# Editing an antibody Fv against a thioredoxin domain-containing protein

The target is a thioredoxin domain-containing protein from Bacilli, or possibly one domain of it: MKSIVVYGAKWCSYCKKLENWLVDNEHNYEFKDIDNEVNNQELNTYDAHGIPFIIIKDNDTKHTIEGFNPEQIKNVINS

The starting Fv is: VH: EVQLQQSGPELVKPGASVKMSCKASGYTFTSYDIHWVKQKPGQGLEWIGYINPSTGITKYNEKFKGKATLTSDKSSSTAYMELSSLTSEDSAVYYCARGWYLDYWGQGTLVTVSA VL: DIVMTQSPATLSVTPGDRVSLSCRASQSIDENLHWYRQKSHESPRLLIKYVDYLESGIPSRFSGSGSGSDFTLSINSVEPEDVGVYYCQNLEGGIATFGSGTKLEIK

A model of the two together, with the target as the first chain:
């Protein structure tokens, strides 16, 4: 089973659109608010520069997606 | 509480190099990129590049490749910018700012290149 | 390469006026648009992030709007302290691009 983590902010419109898309498509996810410094530090280890930033883990494989890109998320989940 | 304290003004000759610093405090240094921005007197803001203190990754505006070199030191929470082969076009105030959306800025370092 | 175009270059207003500052990107930048104000002899200050979210401590008379490639900063009732140069900025993939600035002056 794949796990999904979304880094974003409550004030971010595209983050809200992504959360709605995940809910509409019945995907569970964890939301991490970038206004929390610890979450920002985690993002900086990936050299991330945009939100929403998504991490999808499948066993030992990790995929990262930057930005609102439902098609890319679907491709990772269905792979 | 978050502060970016920049090094003092520099008066330098054409052809020389200068290295300036940006010391961060009040937050975890590796949590944010440090961006550098140039502003010539009476002119707008021009982005130079960033350094990610966590990974060491840098990215530069093409205009500043070969001119600017960005480094950082985690142990002192300090970012550095070195400018090489100085000309009068390099005379400006140089700011450091904390990423993402540049919410905190240093006070600026004035560089004056004078023959 | 993204070009950020601001207009007008200079805006002279009377205290209490409602003003709008325009910022246009050469291509869609989604909501990756931020606004800064620089007062004379000071560092720039973040006012608005991601188009319309006011930074903490910024007065509610400031607002942002727009999407895609056309963005506006509005001040409902200009105050003398609002004098300065306003810059829009795209920050995407770690690359920052500033507009040329709009200078706001009080008559």

The site runs from a helical stretch at Glu37 to Thr45, through a loop at Asp47 to Pro52, to patches around Trp11 and Glu66. At the start, CDR-H1 and CDR-H2 cover the helix, Asp47 and His49. CDR-H3 lies along the loop and reaches Trp11, while VL meets Trp11, Tyr14 and Ile51.

Binder residues carry a VH or VL label, and unlabelled residues belong to the target. Numbering is sequential along each chain. Nothing here has been measured: structures and binding outcomes are all computed.

## Trial 1: VH serine 31 to alanine, VL asparagine 32 to tyrosine

VH Ser31 rests against Gln41, while VL Asn32 has no consistent partner. The variant is predicted to bind more tightly than the starting design and becomes the running best.

VH Ala31 keeps the Gln41 contact, and VL Tyr32 just reaches Gly50, Ile51, Glu66 and Gly67. The ring may fill vacant space, though either edit could be responsible.

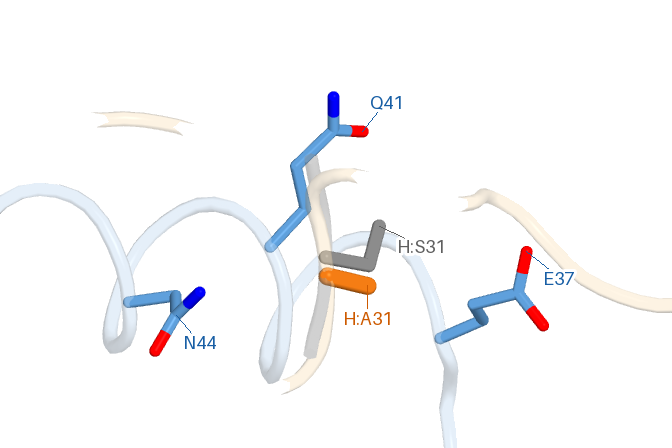
VH serine 31 to alanine near Glu37, Gln41 and Asn44, with the old side chain gray, the new one orange and target residues blue. Only one of the repeated predictions is pictured each time, with dashes for its possible hydrogen bonds; the discussion ignores those that don't recur across predictions.

## Trial 2: VH alanine 31 to serine, VH tyrosine 50 to threonine, VL glycine 93 to aspartate

VH Ala31 touches Gln41, VH Tyr50 hydrogen-bonds to Asp47 and His49, and VL Gly93 grazes His49 and Glu66. With these edits, predicted affinity falls sharply.

VH Thr50 loses contact, VH Ser31 adds Glu37, and VL Asp93 only brushes His49. Losing the tyrosine's hold on the loop is the likeliest cost.

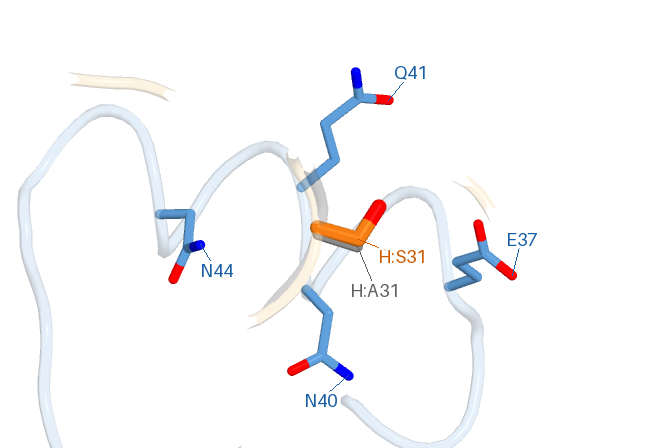
VH alanine 31 to serine beside Glu37, Asn40, Gln41 and Asn44.

## Trial 3: VH tryptophan 100 to tyrosine, VH tyrosine 101 to valine

In CDR-H3, VH Trp100 covers Leu43 and Ala48 through Ile51, and VH Tyr101 leans on Trp11. If you make both edits, modelled binding goes down.

VH Tyr100 meets Ile34 and His49, while VH Val101 has no stable contact. Valine may be too short to reach Trp11, although its effect cannot be separated from its neighbour's.

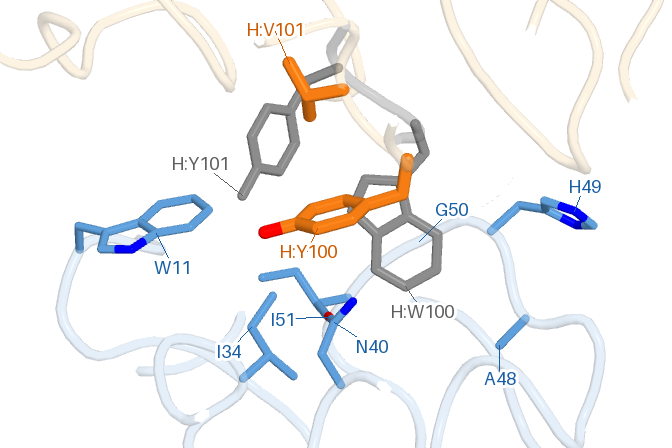
VH tryptophan 100 to tyrosine and tyrosine 101 to valine, with Trp11, Ile34 and His49.

## Trial 4: VH threonine 30 to lysine, VH tyrosine 101 to isoleucine

VH Thr30 hydrogen-bonds to Gln41 and, through its backbone, to Asn44. VH Tyr101 contacts Trp11. The predicted consequence is preserved binding, and neither edit is kept.

VH Lys30 trades the Gln41 bond for packing and retains the backbone bond. VH Ile101 still reaches Trp11, suggesting that this contact need not be aromatic.

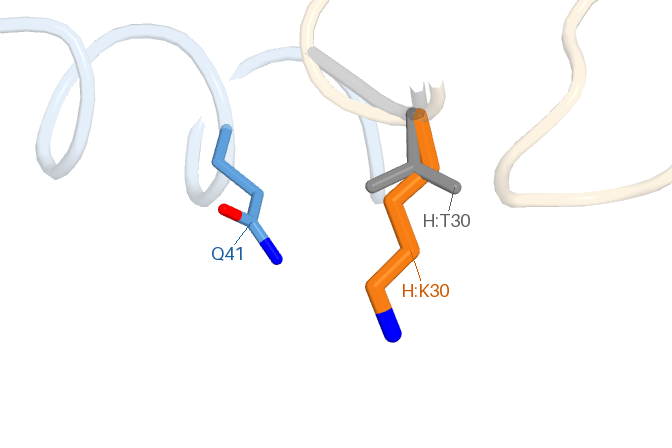
VH threonine 30 to lysine beside Gln41.

## Trial 5: VH asparagine 52 to leucine, VH isoleucine 57 to arginine, VH tryptophan 100 to isoleucine

VH Asn52 hydrogen-bonds to Asn44 and Asp47, VH Ile57 touches Asp47, and VH Trp100 spans the target loop. The prediction marks this as probably a worse binder.

VH Arg57 gains a salt bridge to Asp47 and bonds to the helix backbone, while VH Ile100 keeps His49 and Gly50. However, VH Leu52 merely rests on Asn44, and VH Thr30 loses both hydrogen bonds. The disrupted polar network plausibly outweighs the gains.

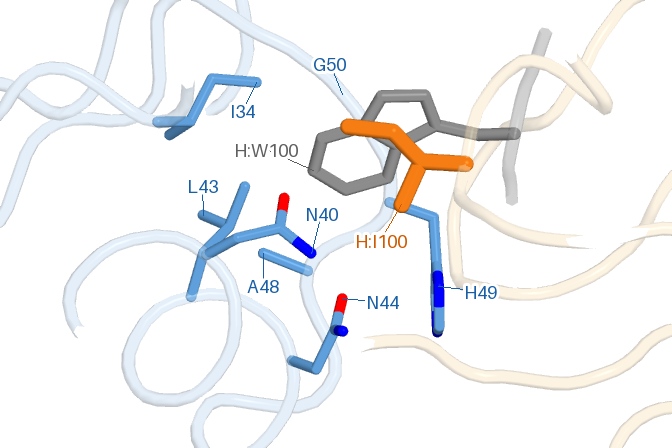
VH tryptophan 100 to isoleucine among Leu43, Ala48, His49 and Gly50.

## Trial 6: VH serine 54 to leucine, VH tryptophan 100 to leucine

VH Ser54, in CDR-H2, only skims Asn44 and Thr45, whereas VH Trp100 lies broadly across the loop. The modelled complex is tighter than the running best, and both edits are carried forward.

VH Leu54 settles against Asn44 and Thr45 as VH Thr55 leaves Thr45. VH Leu100 retains only His49, so the tryptophan's wide footprint appears dispensable. Better packing on the helix may explain the gain, but neither edit is tested alone.

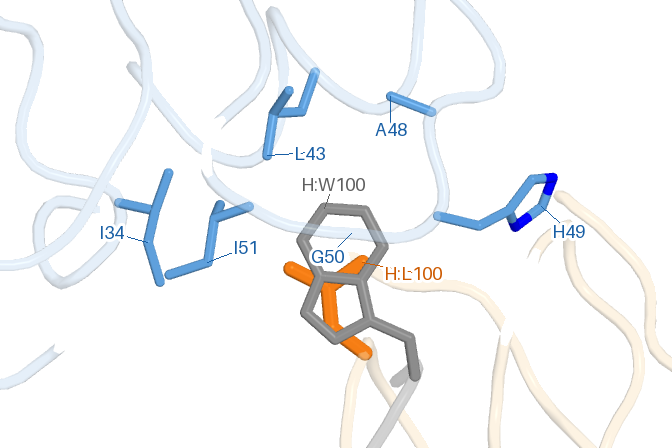
VH tryptophan 100 to leucine, with Leu43 and Ala48 through Ile51.

## Trial 7: VL aspartate 30 to glycine, VL glutamate 31 to aspartate

In the running best, VL Asp30 has no regular partner and VL Glu31 lies against Tyr14. With these CDR-L1 edits, predicted affinity stays about where it was, and they are not retained.

VL Asp31 keeps Tyr14, which VL Gly30 grazes. A hydrogen bond to the Ile51 backbone passes from VL Tyr50 to VL Tyr32, perhaps an even exchange.

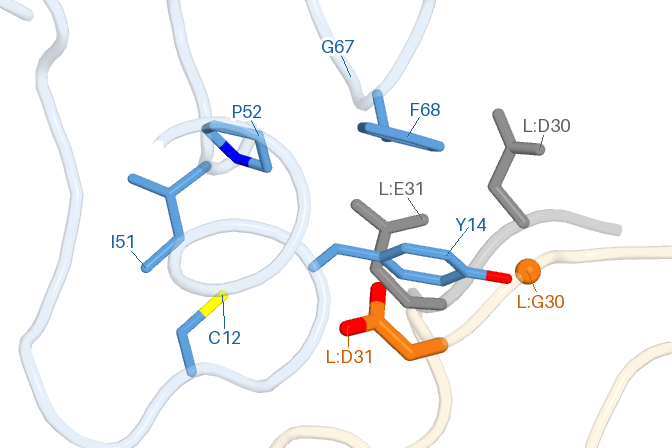
VL aspartate 30 to glycine and glutamate 31 to aspartate, near Tyr14, Ile51 and Phe68.

## Trial 8: VH tyrosine 32 to phenylalanine, VH tyrosine 50 to phenylalanine, VH tyrosine 101 to tryptophan

VH Tyr32 sits on Glu37 and Asn40, VH Tyr50 bonds to Asp47 and His49, and VH Tyr101 meets Trp11. Make these three edits and computed binding goes down steeply.

Both phenylalanines keep their packing, and VH Trp101 adds Ile34 and Ile51. VH Phe50, however, loses its hydrogen bonds. Together with trial 2, this makes its missing hydroxyl the main suspect.

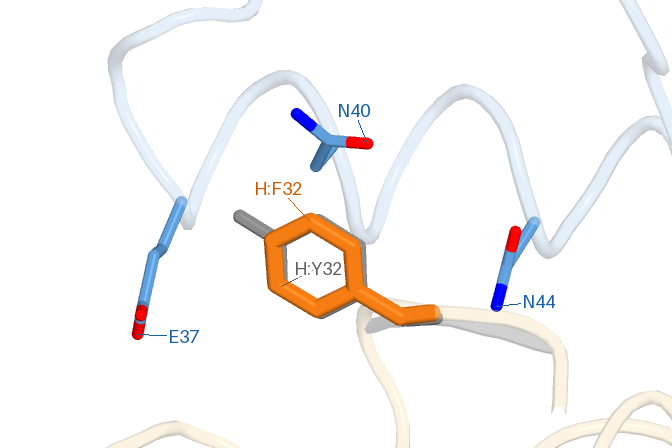
VH tyrosine 32 to phenylalanine beside Glu37, Asn40 and Asn44.

## Trial 9: VH tyrosine 32 to leucine, VH asparagine 52 to aspartate, VL glutamate 31 to arginine

VH Tyr32 contacts Glu37 and Asn40, VH Asn52 bridges Asn44 and Asp47, and VL Glu31 touches Tyr14. The expected consequence is greatly weakened binding.

The variant cannot be placed reliably on the target, so no contacts explain the result. Repulsion between VH Asp52 and Asp47 is one chemical possibility, and loss of the VH Tyr32 ring is another.

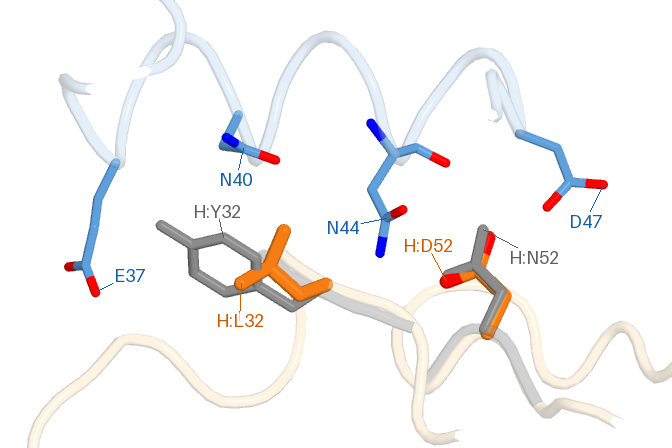
VH asparagine 52 to aspartate and tyrosine 32 to leucine, overlaid on the earlier pose near Glu37, Asn40, Asn44 and Asp47.

## Trial 10: VH leucine 54 to tyrosine, VL leucine 91 to valine

VH Leu54 lies on Asn44 and Thr45, and VL Leu91, in CDR-L3, brushes His49. By prediction, this is probably a poorer binder than the running best.

VH Tyr54 keeps only Thr45, and VL Val91 still grazes His49. Among several nearby adjustments, VH Asp33 loses its bond to His49. The larger ring may fit the helix less well, though the valine could contribute.

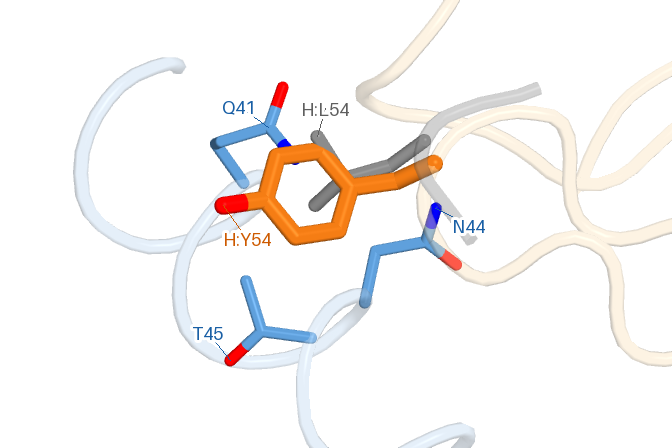
VH leucine 54 to tyrosine near Gln41, Asn44 and Thr45.

## Trial 11: VL glutamate 31 to aspartate, VL tyrosine 53 to histidine

VL Glu31 rests on Tyr14, and VL Tyr53, in CDR-L2, on Trp11. The variant is predicted to bind about as tightly as the running best, which stays unchanged.

Both replacements keep those partners, suggesting some tolerance for smaller side chains.

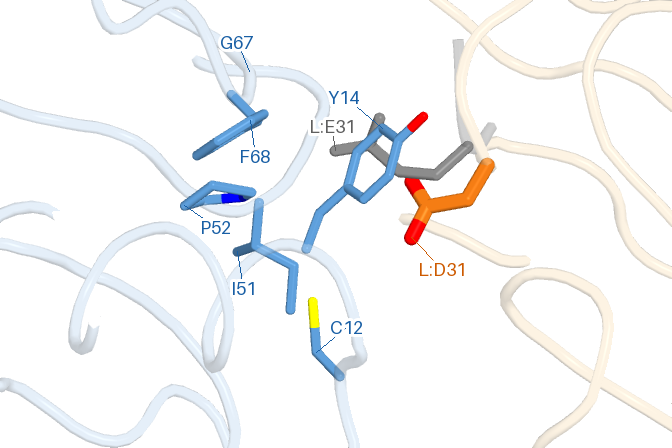
VL glutamate 31 to aspartate near Tyr14, Gly67 and Phe68.

## Trial 12: VH aspartate 33 to leucine, VL tyrosine 53 to valine, VL glycine 94 to serine

VH Asp33 hydrogen-bonds to His49 and sits near Asp47. VL Tyr53 contacts Trp11, and VL Gly94 skims His49. With these edits, predicted affinity rises, giving a new running best.

VH Leu33 gives up the His49 bond and packs against Asn44. VL Val53 keeps Trp11, and VL Ser94 brushes Asp47 and His49. Along the helix, VH Ala31 picks up Glu37 and VH Leu54 moves to Gln41. Relief of repulsion between the two aspartates is a reasonable inference, though three edits share the result.

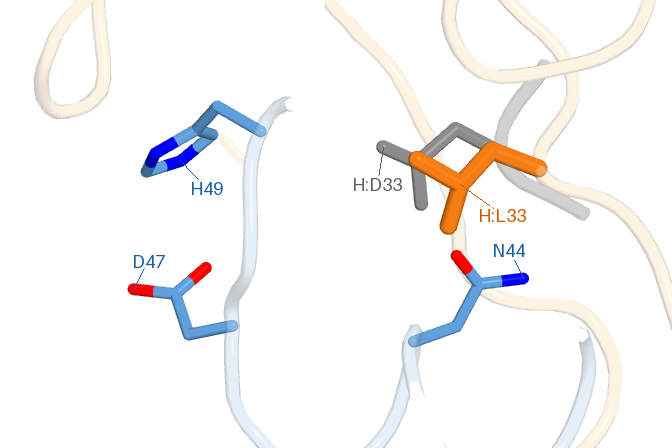
VH aspartate 33 to leucine among Asn44, Asp47 and His49.

## Trial 13: VH alanine 31 to serine, VH leucine 54 to serine, VL tyrosine 32 to asparagine

VH Ala31 touches Glu37 and makes backbone bonds to Asn40 and Asn44, while VH Leu54 meets Gln41. VL Tyr32 now nestles between His49–Ile51 and Glu66–Gly67, bonding to the backbones of Gly50, Pro52 and Gly67. Restore these three starting residues and modelled binding goes down.

Both serines stay in contact, but VL Asn32 scarcely reaches His49 and Gly50, and VL Glu31 loses Gly67 and Phe68. The space vacated by the tyrosine probably matters most.

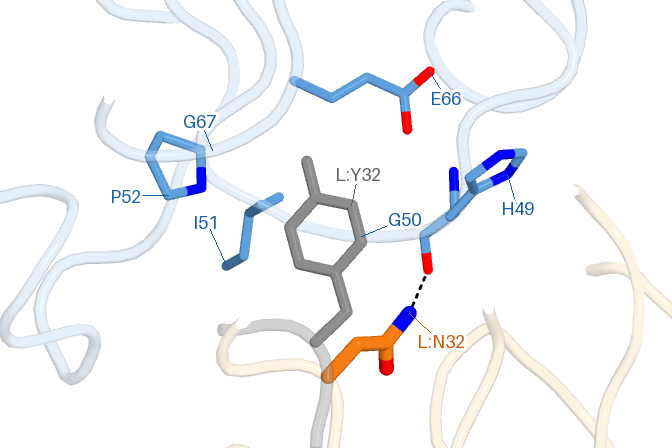
VL tyrosine 32 to asparagine, with His49 through Pro52, Glu66 and Gly67.

## Trial 14: VH tyrosine 32 to leucine, VL tyrosine 32 to tryptophan

VH Tyr32 covers Glu37 and Asn40, and VL Tyr32 bonds to the backbone at Gly50, Pro52 and Gly67. The computed consequence is much weaker binding.

VH Leu32 only grazes Asn40 and Asn44. VL Trp32 keeps most of the packing but exchanges those bonds for one to the Ile51 backbone. Either change could hurt, since neither reproduces its tyrosine's fit.

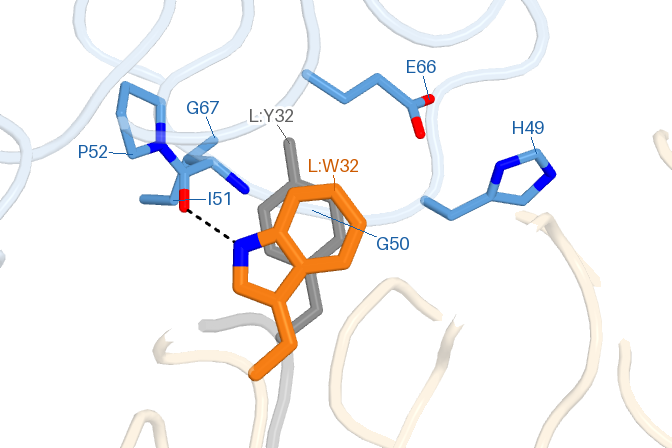
VL tyrosine 32 to tryptophan, with His49 through Pro52, Glu66 and Gly67.

## Trial 15: VH threonine 28 to tyrosine, VL tyrosine 50 to phenylalanine, VL glycine 93 to valine

VH Thr28 bonds to Glu37 through side chain and backbone. VL Tyr50 touches Trp11, Gly50 and Ile51 and bonds to the Ile51 backbone, while the VL Gly93 backbone bonds to His49. The prediction is that this is probably a far worse binder.

The pose shifts. VH Tyr28 keeps the backbone bond but not the side-chain one, and VL Phe50 and VL Val93 both lose their bonds. These polar losses may add up.

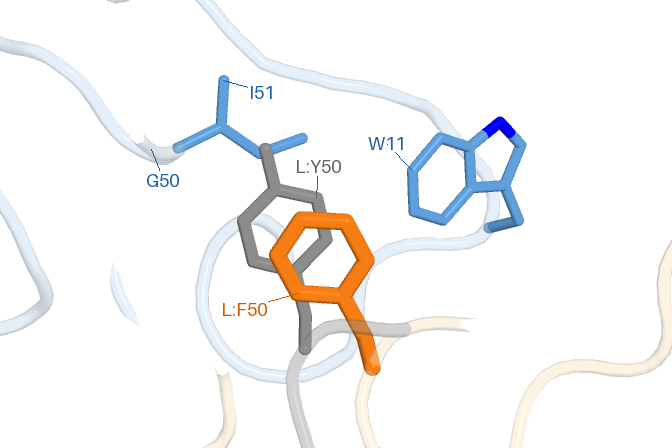
VL tyrosine 50 to phenylalanine beside Trp11, Gly50 and Ile51.

## Trial 16: VH leucine 33 to glutamine, VL glutamate 92 to leucine

VH Leu33 rests on Asn44, and VL Glu92 makes no lasting contact. The modelled complex is weaker than the running best.

VH Gln33 swaps that packing for a bond to the Ala48 backbone, and VL Leu92 remains unengaged. The new bond may not repay the cost of stripping water from an amide, although an indirect VL effect is possible.

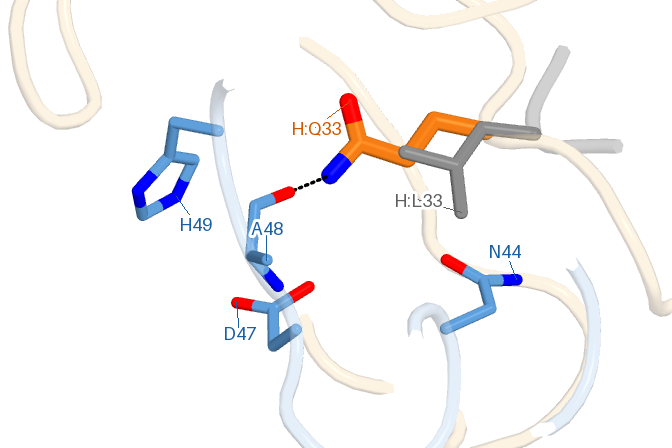
VH leucine 33 to glutamine among Asn44, Asp47, Ala48 and His49.

## Trial 17: VH tyrosine 32 to asparagine, VL leucine 91 to isoleucine

VH Tyr32 lies over Glu37 and Asn40, and VL Leu91 against His49. With both edits, predicted affinity falls.

VL Ile91 keeps His49, but VH Asn32 only brushes Asn40 and Asn44, and VH Leu33 loses Asn44. As in trial 14, the VH ring seems to help seat CDR-H1 on the helix.

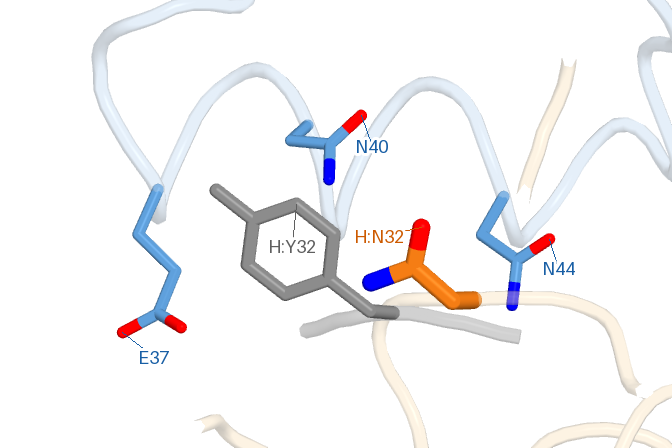
VH tyrosine 32 to asparagine beside Glu37, Asn40 and Asn44.

## The final design

The overall best comes from trial 12: VH: EVQLQQSGPELVKPGASVKMSCKASGYTFTAYLIHWVKQKPGQGLEWIGYINPLTGITKYNEKFKGKATLTSDKSSSTAYMELSSLTSEDSAVYYCARGLYLDYWGQGTLVTVSA VL: DIVMTQSPATLSVTPGDRVSLSCRASQSIDEYLHWYRQKSHESPRLLIKYVDVLESGIPSRFSGSGSGSDFTLSINSVEPEDVGVYYCQNLEGSIATFGSGTKLEIK

It carries VH Ala31, VH Leu33, VH Leu54, VH Leu100, VL Tyr32, VL Val53 and VL Ser94. Its interface is confidently modelled, and it is predicted to bind far better than the start.

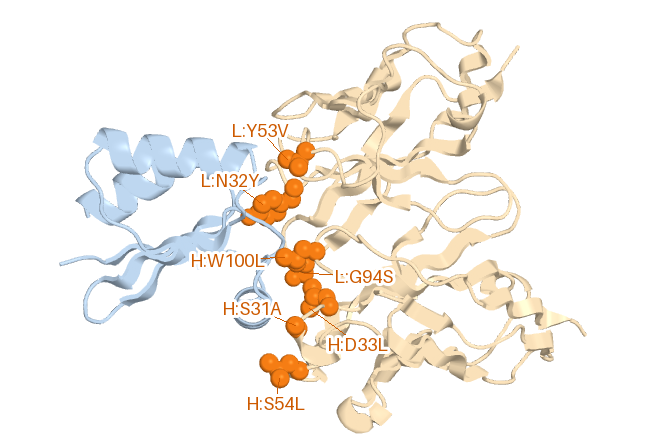
The final complex, with the target pale blue, the binder pale orange and side chains that differ from the start as orange spheres.

## What this target wants

Every trial combines edits, so preferences at single positions are inferences. Around the Asp47–Pro52 loop, the predictions favor tyrosines that can hydrogen-bond: VL Tyr32 and VL Tyr50 to the backbone, and VH Tyr50 to Asp47.

Along the helix, they favor a small hydrogen-bonding side chain at VH 28, a ring at VH 32, and leucines at VH 33 and VH 54. Leucine suffices at VH 100 against His49, and Trp11 accepts varied partners at VH 101 and VL 53 that can still reach it.

The predictions argue against replacing those tyrosines, putting an acid near Asp47 at VH 33 or VH 52, giving up VH Asn52, or adding a side chain at VL Gly93. They favor close packing with matched polar groups over sheer side-chain size.